# Antibody mutations at the surface of an NTF2 fold protein

The target is an NTF2 fold domain-containing protein from Pseudomonadota: MKIHHWLLTCMFIYPSLAARADSGAQPVTEQQALRLTEIYVTQHYGKETAQAQKPYRVKKDGEHWIISGKPPKALGGNFRAVIGANGQLEKITHSK

The starting antibody Fv, numbered sequentially along each chain: VH: EVQLEESGGGLVTPGGSLRLSCAASGYTFSSYWMSWVRQTPEKRLEWVAFINSSGSSTSYPDTVKGRFTISRDDAKNTLYLQMSSLQSEDTAMYYCTRIWFGGFDYWGRGTTLTVSS VL: QAVVTQESALTTSPGETVTLTCRSSTGADAEYVLFNWVQEKPDHLFTGLIGATDNRFAGVPVRFSGSLIGGKAALTITGAQTEDEAIYFCALNFIPTAVFGGGTKLTVL

Predicted complex (target, then binder):
């Protein structure tokens, strides 16, 4: 009777008390983007490629980070990665 | 104030179809990758789908590929999961999740799908 | 196809430091895998804790930290609280995929 009504009213209050700050209000930093890029390049092209093309070149373009491997001394290419503000890999390529 | 609210779960017979929805609020929905993750009755978490911020790229595990489709409507701040050819193994609690910095930072409360004869 | 392995259960006490671990079966160096940690409390209350192995999400208490220890991902709770009693899932993101571990039930007595 009264207990039934109180239980329905009270049950939804407790879950809302767990609210927290928004991680996405602070976009990833240049250092975070560089670290993520090393991981993404390792996953896509291997550890040897990722290490050999250091130091990486970094440029901010709007909300994105544009990160590329060091241009090769001889023939061959380098990687280019586009990192979003949230740290996700939007695009990755490797030139010839 | 980030909030994710799933809906559309229910009871479906094998071979059936169902669409889940997730209403997002408190952030710029169009700027984030989103995901569906499910928890089975055995309490295992299984990733179900990713969609990038533009909606141009999606991905699925082999267990649902060809049967499930993730989509988004940024004008309505809504994420969808269209499911078809449902089987008993698809029975789970389905969660809408936001992707940030290599992880699943926000989760909804989930919506239950039961596939049973 | 990666398998993610976690302890099934751990017990600690308030004020103690406890470490949960997470191992990938792929043989890939842990430093080149994106690990993340998720907390499940009753009733199906999921909260992200850590992304990119060691990045604590906003609003997550500072007692939670992520790291690599001995080729595994680790979630360390420094000064455990009774409200930390929960199930903790590790996941690895291997873009464009993700794989979850079986979860660790943490009991705080």
């Amino acid at each position: 009777m009264k207990i039934h009504h109180w239980l329905l009213t009270c049950m939804f209050i407790y879950p809302s008390l767990a609210a927290r700050a928004d991680s996405g209000a602070q976009p990833v930093t240049e250092q975070q983007a560089l670290r993520l890029t090393e991981i993404y390049v390792t996953q896509h092209y291997g550890k040897e490629t990722a290490q050999a093309q250091k130091p990486y070149r970094v440029k901010k373009d709007g909300e994105h980070w544009i990160i590329s491997g060091k241009p090769p001394k001889a023939l061959g290419g380098n990687f280019r990665a586009v990192i979003g503000a949230n740290g996700q890999l939007e695009k990755i390529t490797h030139s010839k | 104030e980030v909030q994710l609210e799933e809906s559309g779960g229910g009871l479906v017979t094998p071979g059936g179809s169902l669409r889940l929805s997730c209403a997002a609020s408190g952030y710029t929905f169009s700027s984030y990758w989103m995901s569906w993750v499910r928890q089975t009755p055995e309490k295992r978490l299984e990733w179900v789908a990713f969609i990038n911020s533009s909606g141009s790229s999606t991905s699925y595990p082999d267990t649902v590929k060809g049967r499930f489709t993730i989509s988004r409507d940024d004008a309505k701040n809504t994420l969808y999961l269209q499911m078809s050819s449902l089987q008993s193994e698809d029975t789970a609690m389905y969660y809408c999740t936001r992707i940030w910095f290599g992880g699943f930072d926000y989760w909804g409360r989930g919506t239950t799908l039961t596939v049973s004869s | 196809q990666a398998v993610v392995t976690q302890e099934s259960a751990l017990t600690t006490s308030p004020g103690e430091t406890v470490t949960l671990t997470c191992r990938s079966s792929t043989g890939a160096d842990a430093e080149y895998v994106l690990f993340n940690w998720v907390q499940e409390k009753p009733d199906h209350l999921f909260t992200g804790l850590i992304g990119a192995t060691d990045n604590r999400f906003a609003g997550v208490p500072v007692r939670f930290s992520g790291s690599l220890i001995g080729g595994k991902a680790a979630l360390t709770i420094t000064g455990a609280q009774t409200e930390d009693e929960a199930i903790y899932f590790c996941a690895l993101n291997f873009i464009p995929t993700a794989v979850f571990g079986g979860g660790t039930k943490l009991t705080v007595l």

All structures and outcomes here are computed rather than measured, with each effect judged by comparing modelled interfaces.

## The light-chain loops and their heavy-chain neighbors

What follows from light-chain Ala52Asp, Thr53Trp, Asn93Phe and Ile95Trp? Ala52 makes a backbone hydrogen bond to target Arg35, Thr53 and Asn93 graze target Arg35 and Gln43 respectively, and Ile95 rests against target Tyr40.

Prediction: The candidate is expected to be a weaker binder. Asp52 adds a salt bridge to target Arg35, while Trp95 leaves target Tyr40 for His44 and Leu89. The added bulk may fit poorly, but the contacts do not clearly explain the decline.

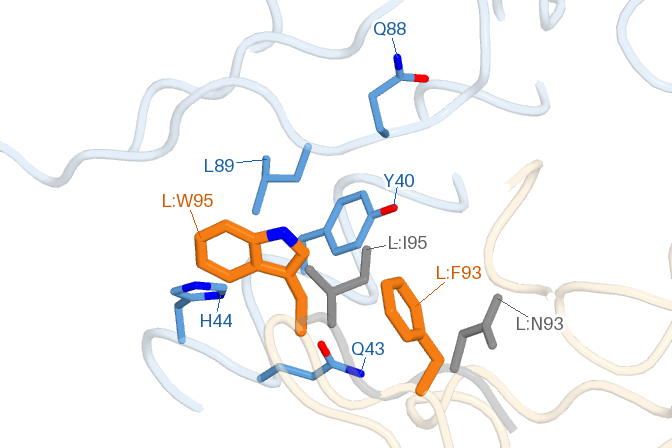
Light-chain Ile95Trp and Asn93Phe near target Tyr40, Gln43 and His44, with old side chains gray, new ones orange and target residues blue. Only one of the repeated predictions is pictured each time, with dashes for its possible hydrogen bonds; only those that persist from model to model count as bonds in the text.

How do heavy-chain Trp33Tyr and Phe101Gly fare with light-chain Tyr32Arg and Asp54Ser? Trp33 contacts target Gln88 and Glu90, Phe101 covers target Val28, Gln32 and Leu36, Tyr32 lies against the target helix around Ile39, and Asp54 pairs with target Arg35.

Prediction: This combination is predicted to bind far worse, with no reliable placement on the target. Removing aromatic packing and a salt bridge together probably costs too much.

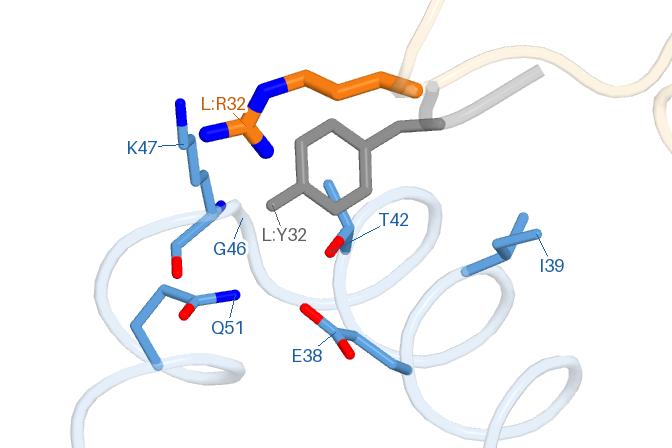
Light-chain Tyr32Arg, laid onto the earlier pose, near target Glu38, Ile39 and Lys47.

What about light-chain Tyr32Lys alone? The tyrosine lies against target Glu38, Ile39, Thr42 and Lys47, and hydrogen-bonds to target Gln51.

Prediction: Predicted affinity decreases sharply, and the binding geometry becomes uncertain. Lysine likely cannot replace the ring's broad surface, and its charge may be unwelcome beside target Lys47.

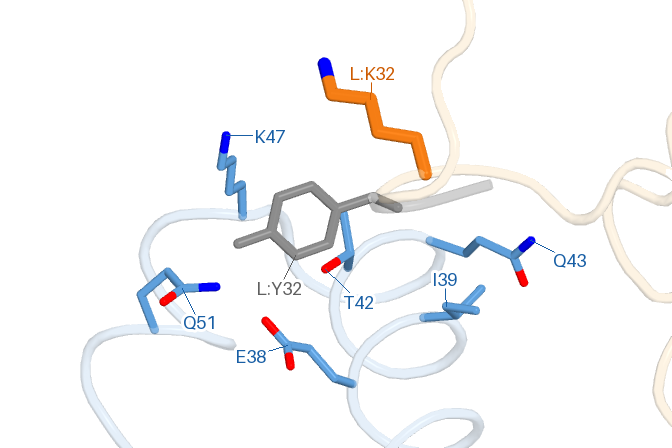
Light-chain Tyr32Lys beside target Ile39, Thr42 and Lys47.

What does light-chain Leu34Val do? The leucine meets a hydrophobic patch formed by target Leu36, Ile39 and Tyr40.

Prediction: The mutation is predicted to be very harmful, leaving no dependable model of the complex. Valine is shorter and branches closer to the backbone, so it may fail to reach across the patch.

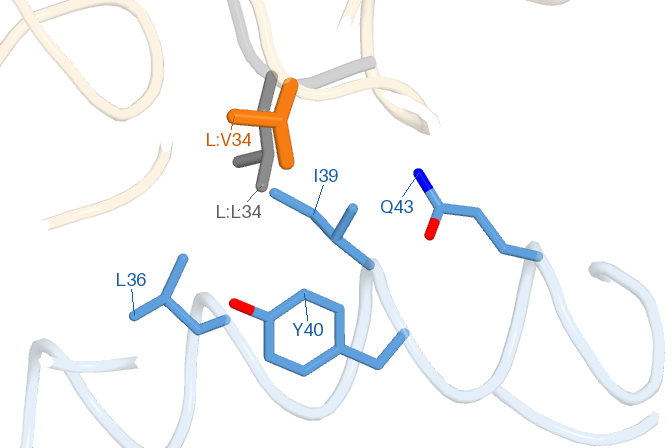
Light-chain Leu34Val facing target Leu36, Ile39 and Tyr40.

## Around the third heavy-chain loop

What happens with heavy-chain Trp33Tyr, Ile99Gln and Phe101Glu plus light-chain Thr97Pro? Trp33 and Ile99 lean on target Gln88, Phe101 meets target Val28 and Leu36, and Thr97 has no lasting target contact.

Prediction: The candidate is far inferior by the score and cannot be positioned with confidence. A charge against hydrophobic target residues is one plausible cause. The starting sequence remains the working design.

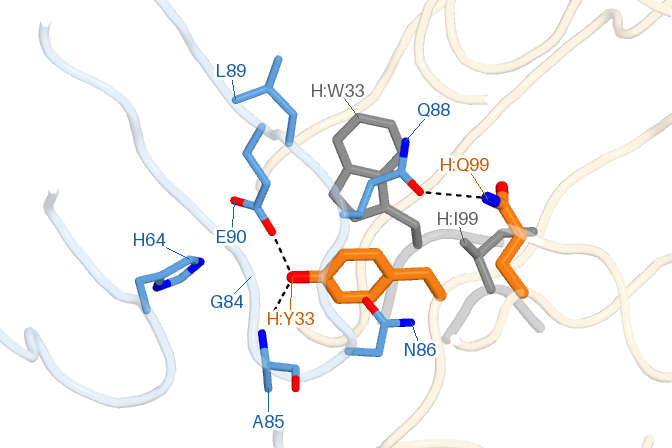
Heavy-chain Trp33Tyr and Ile99Gln near target Asn86, Gln88 and Glu90.

How do heavy-chain Trp100Tyr and Phe101Tyr fare with light-chain Asn55Ser and Pro96Ile? Trp100 touches target Ser23, Gly24 and Asn86, and Phe101 covers target Val28, Gln32 and Leu36. Asn55 brushes target Gln32, while Pro96 has no consistent partner.

Prediction: This candidate is predicted to bind better, and all four mutations enter the working design. Tyr100 contacts target Ala25 and Asn86 and hydrogen-bonds to the backbone of target Gln26, while Tyr101 preserves the phenylalanine's contacts. Neither new light-chain residue steadily engages the target. Keeping rings while adding a polar bond may explain the gain, though no mutation is tested alone.

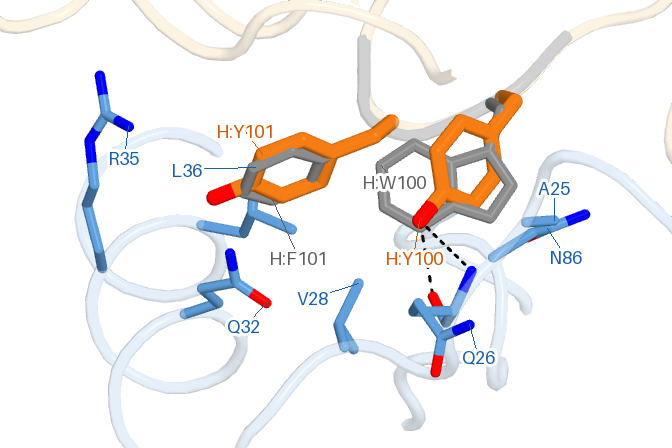
Heavy-chain Trp100Tyr and Phe101Tyr among target Gln26, Val28, Leu36 and Asn86.

What follows from heavy-chain Ile99Gly, Tyr100Trp and Tyr101Gly with light-chain Tyr32Arg? The existing residues touch target Gln88, Asn86, Leu36 and Ile39 respectively, among others.

Prediction: A much weaker binder is expected, with no trustworthy bound arrangement. The glycines remove packing surface and may loosen the loop, while light-chain position 32 again trades its ring for a positive charge.

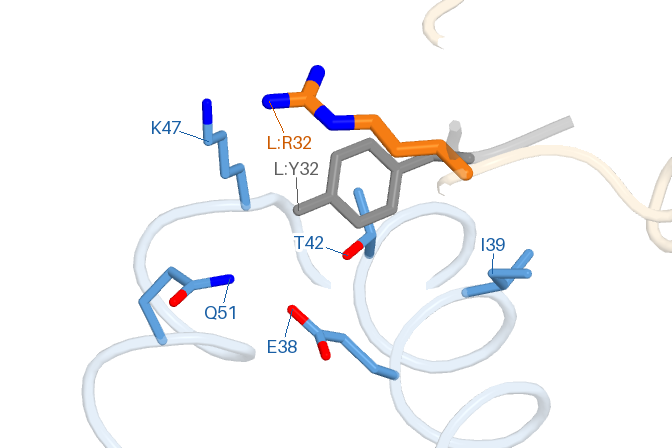
Light-chain Tyr32Arg beside target Glu38, Thr42 and Lys47.

## The first loop of each chain

What does heavy-chain Tyr32His do by itself? In the working design, this tyrosine rests against target Asn86.

Prediction: Predicted affinity increases, and the mutation is carried forward. Histidine keeps the packing and adds a hydrogen bond to target Asn86, suggesting that a compact polar ring suits this amide.

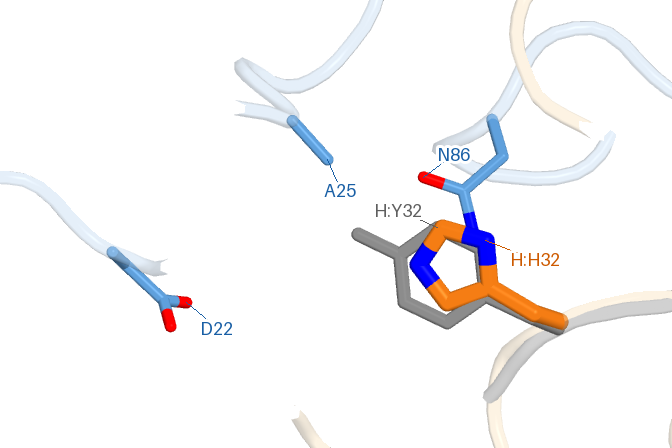
Heavy-chain Tyr32His near target Asp22, Ala25 and Asn86.

What if heavy-chain His32Tyr and Trp33Gly accompany light-chain Tyr32Ser and Leu34Ile? The heavy-chain pair contacts target Asn86, Gln88 and Glu90, and the light-chain pair covers the target helix around Ile39.

Prediction: The candidate is inferior by the score. Gly33 loses the tryptophan's contacts, Ser32 keeps only a backbone hydrogen bond to target Gln43, and Ile34 retains only target Ile39. Heavy-chain Phe50 and Asn52 pick up target Gln88 and Glu90, but apparently do not make up for the lost packing.

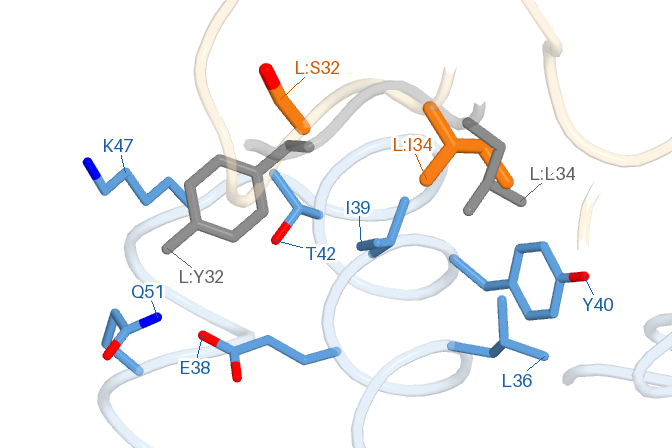
Light-chain Tyr32Ser and Leu34Ile along target Leu36, Ile39 and Thr42.

## The second and third light-chain loops

How do light-chain Phe57Tyr and Phe94His fare? Phe57 has no stable target contact at this stage, and Phe94 only skims target Gln43.

Prediction: The pair is predicted to be helpful and joins the working design. His94 settles against target Gln43, and Tyr57 grazes target Ser23. Heavy-chain Ile99 and Tyr100 gain hydrogen bonds involving target Asn86 and Ser23 respectively, although some other contacts disappear. A polar ring may suit the glutamine, but the benefit could also come from these distant adjustments.

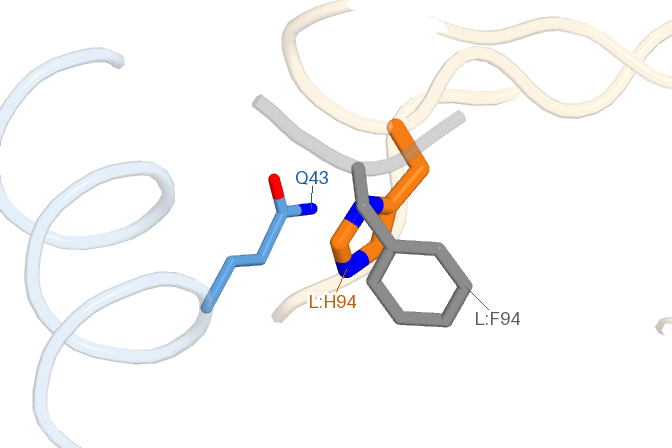
Light-chain Phe94His beside target Gln43.

## Heavy-chain contacts with the target's loops and strand

What results from heavy-chain Ser31Lys, Tyr100Trp and Tyr101Gly with light-chain Tyr57Phe? Ser31 and Tyr57 make only glancing contacts. Tyr100 bonds to the target backbone at Ser23 and Gln26, while Tyr101 covers target Val28, Gln32 and Leu36 and now bonds to target Arg35.

Prediction: The candidate is predicted to bind much worse. Lys31 forms a salt bridge with target Glu63, but the antibody shifts and heavy-chain Arg98 loses its bridge to target Asp22. Gly101 keeps only its backbone bond to target Asn86, so the missing ring is a likely contributor.

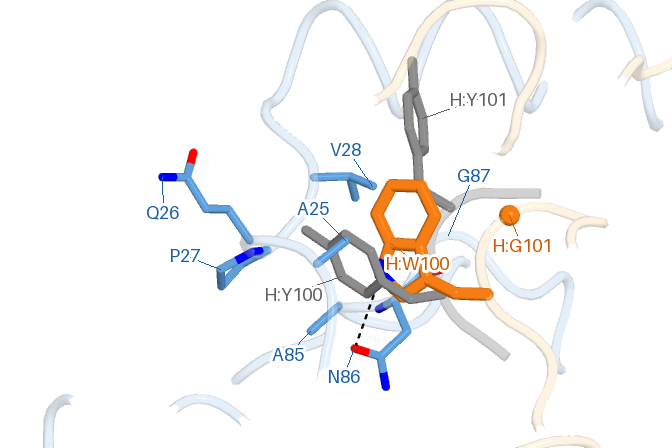
Heavy-chain Tyr100Trp and Tyr101Gly near target Ala25, Val28 and Asn86.

What about heavy-chain Ser31Ile and Asn52Asp? Ser31 lightly touches target Glu63, Ala85 and Asn86, and Asn52 just reaches target Glu90.

Prediction: Predicted affinity decreases greatly. Ile31 gains no real packing, and Asp52 holds no contact. Heavy-chain Trp33 and Ser53 lose their hydrogen bonds to target Glu90, and heavy-chain Arg98 loses its salt bridge. Repulsion between the new aspartate and target Glu90 is a reasonable inference.

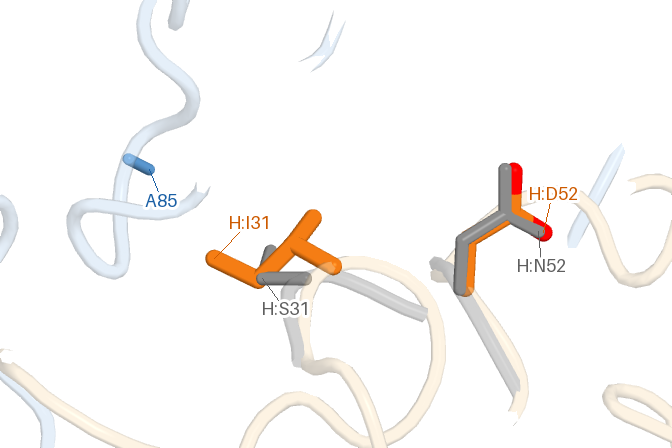
Heavy-chain Ser31Ile and Asn52Asp with target Ala85, the old binder laid onto the new pose.

What do heavy-chain His32Leu and Trp33Gly do? His32 sits against target Asn86, while Trp33 lies on target Gln88 and hydrogen-bonds to target Glu90.

Prediction: Together they are predicted to be very harmful. Leu32 still touches target Asn86, but Gly33 scarcely reaches the target. Heavy-chain Phe50 and Asn52 again take over the tryptophan's partners, probably as poor substitutes for its large ring.

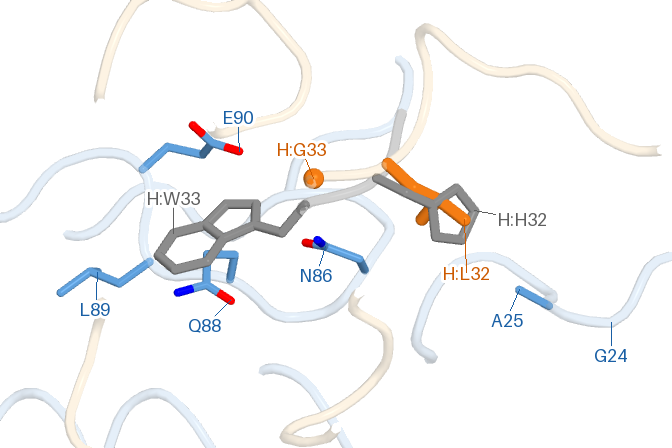
Heavy-chain Trp33Gly and His32Leu near target Asn86, Gln88 and Glu90.

## Aromatic positions across both chains

How does heavy-chain Trp33Gln fare with light-chain Tyr32His? Trp33 bonds to target Glu90, and Tyr32 bonds to target Glu38 and Gln51 while covering the helix around target Ile39.

Prediction: This is expected to be a far weaker binder. Gln33 retains target Gln88, and light-chain His32 touches only target Thr42 and Lys47. Both positions lose their hydrogen bonds, suggesting that the smaller side chains lack the necessary reach.

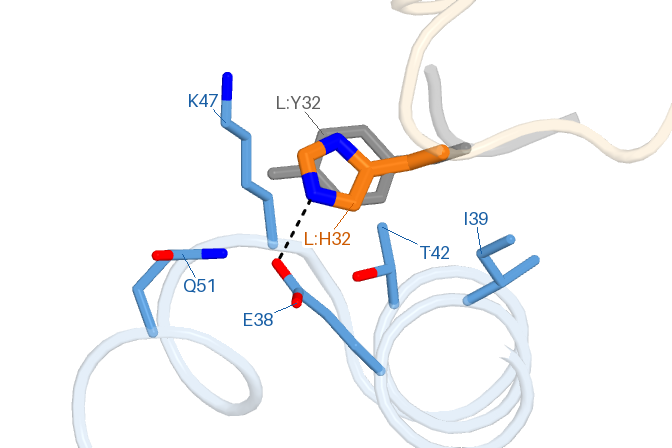
Light-chain Tyr32His among target Glu38, Thr42, Lys47 and Gln51.

What follows from heavy-chain His32Gln and Tyr100Thr with light-chain Glu31Trp and Tyr32His? Both heavy-chain residues contact target Asn86, while Glu31 brushes target Ile39 and Tyr32 lies against it.

Prediction: The candidate is far inferior by the score, and its orientation is unresolved. Losing or shrinking rings on both chains may be responsible, but their separate effects are unknown.

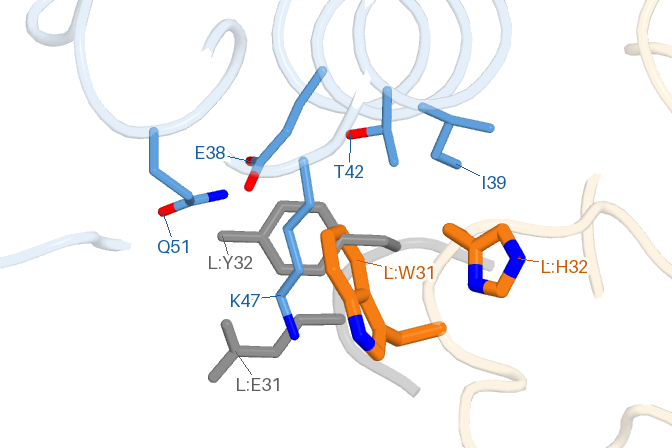
Light-chain Tyr32His and Glu31Trp near target Glu38, Ile39 and Lys47.

## The whole interface

The best design carries heavy-chain Tyr32His, Trp100Tyr and Phe101Tyr with light-chain Asn55Ser, Phe57Tyr, Phe94His and Pro96Ile. It is predicted to bind far better than the start, with a confidently modelled interface.

Its sequence: VH: EVQLEESGGGLVTPGGSLRLSCAASGYTFSSHWMSWVRQTPEKRLEWVAFINSSGSSTSYPDTVKGRFTISRDDAKNTLYLQMSSLQSEDTAMYYCTRIYYGGFDYWGRGTTLTVSS VL: QAVVTQESALTTSPGETVTLTCRSSTGADAEYVLFNWVQEKPDHLFTGLIGATDSRYAGVPVRFSGSLIGGKAALTITGAQTEDEAIYFCALNHIITAVFGGGTKLTVL

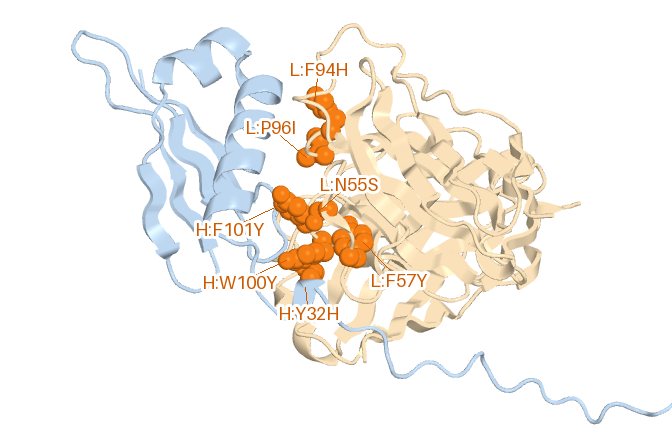
The final complex, with the target pale blue, the binder pale orange and side chains that differ from the start as orange spheres.

On the heavy chain, the predictions favor Tyr100 against the target backbone at Ser23 and Gln26, an aromatic residue at 101 over target Val28 and Leu36, His32 beside target Asn86, and Trp33 spanning target Gln88 and Glu90. On the light chain, they favor Tyr32 and Leu34 around target Ile39, each supported by a single-mutation comparison, and more tentatively His94 beside target Gln43. Salt bridges from heavy-chain Arg98 and light-chain Asp29 and Asp54 meet target Asp22, Lys47 and Arg35 respectively.

The predictions disfavor replacing the central rings with small or charged side chains, shortening light-chain Leu34, and probably placing an acid near target Glu90. An extra salt bridge does not ensure a predicted gain, and the favored candidates preserve aromatic packing while adding hydrogen bonds.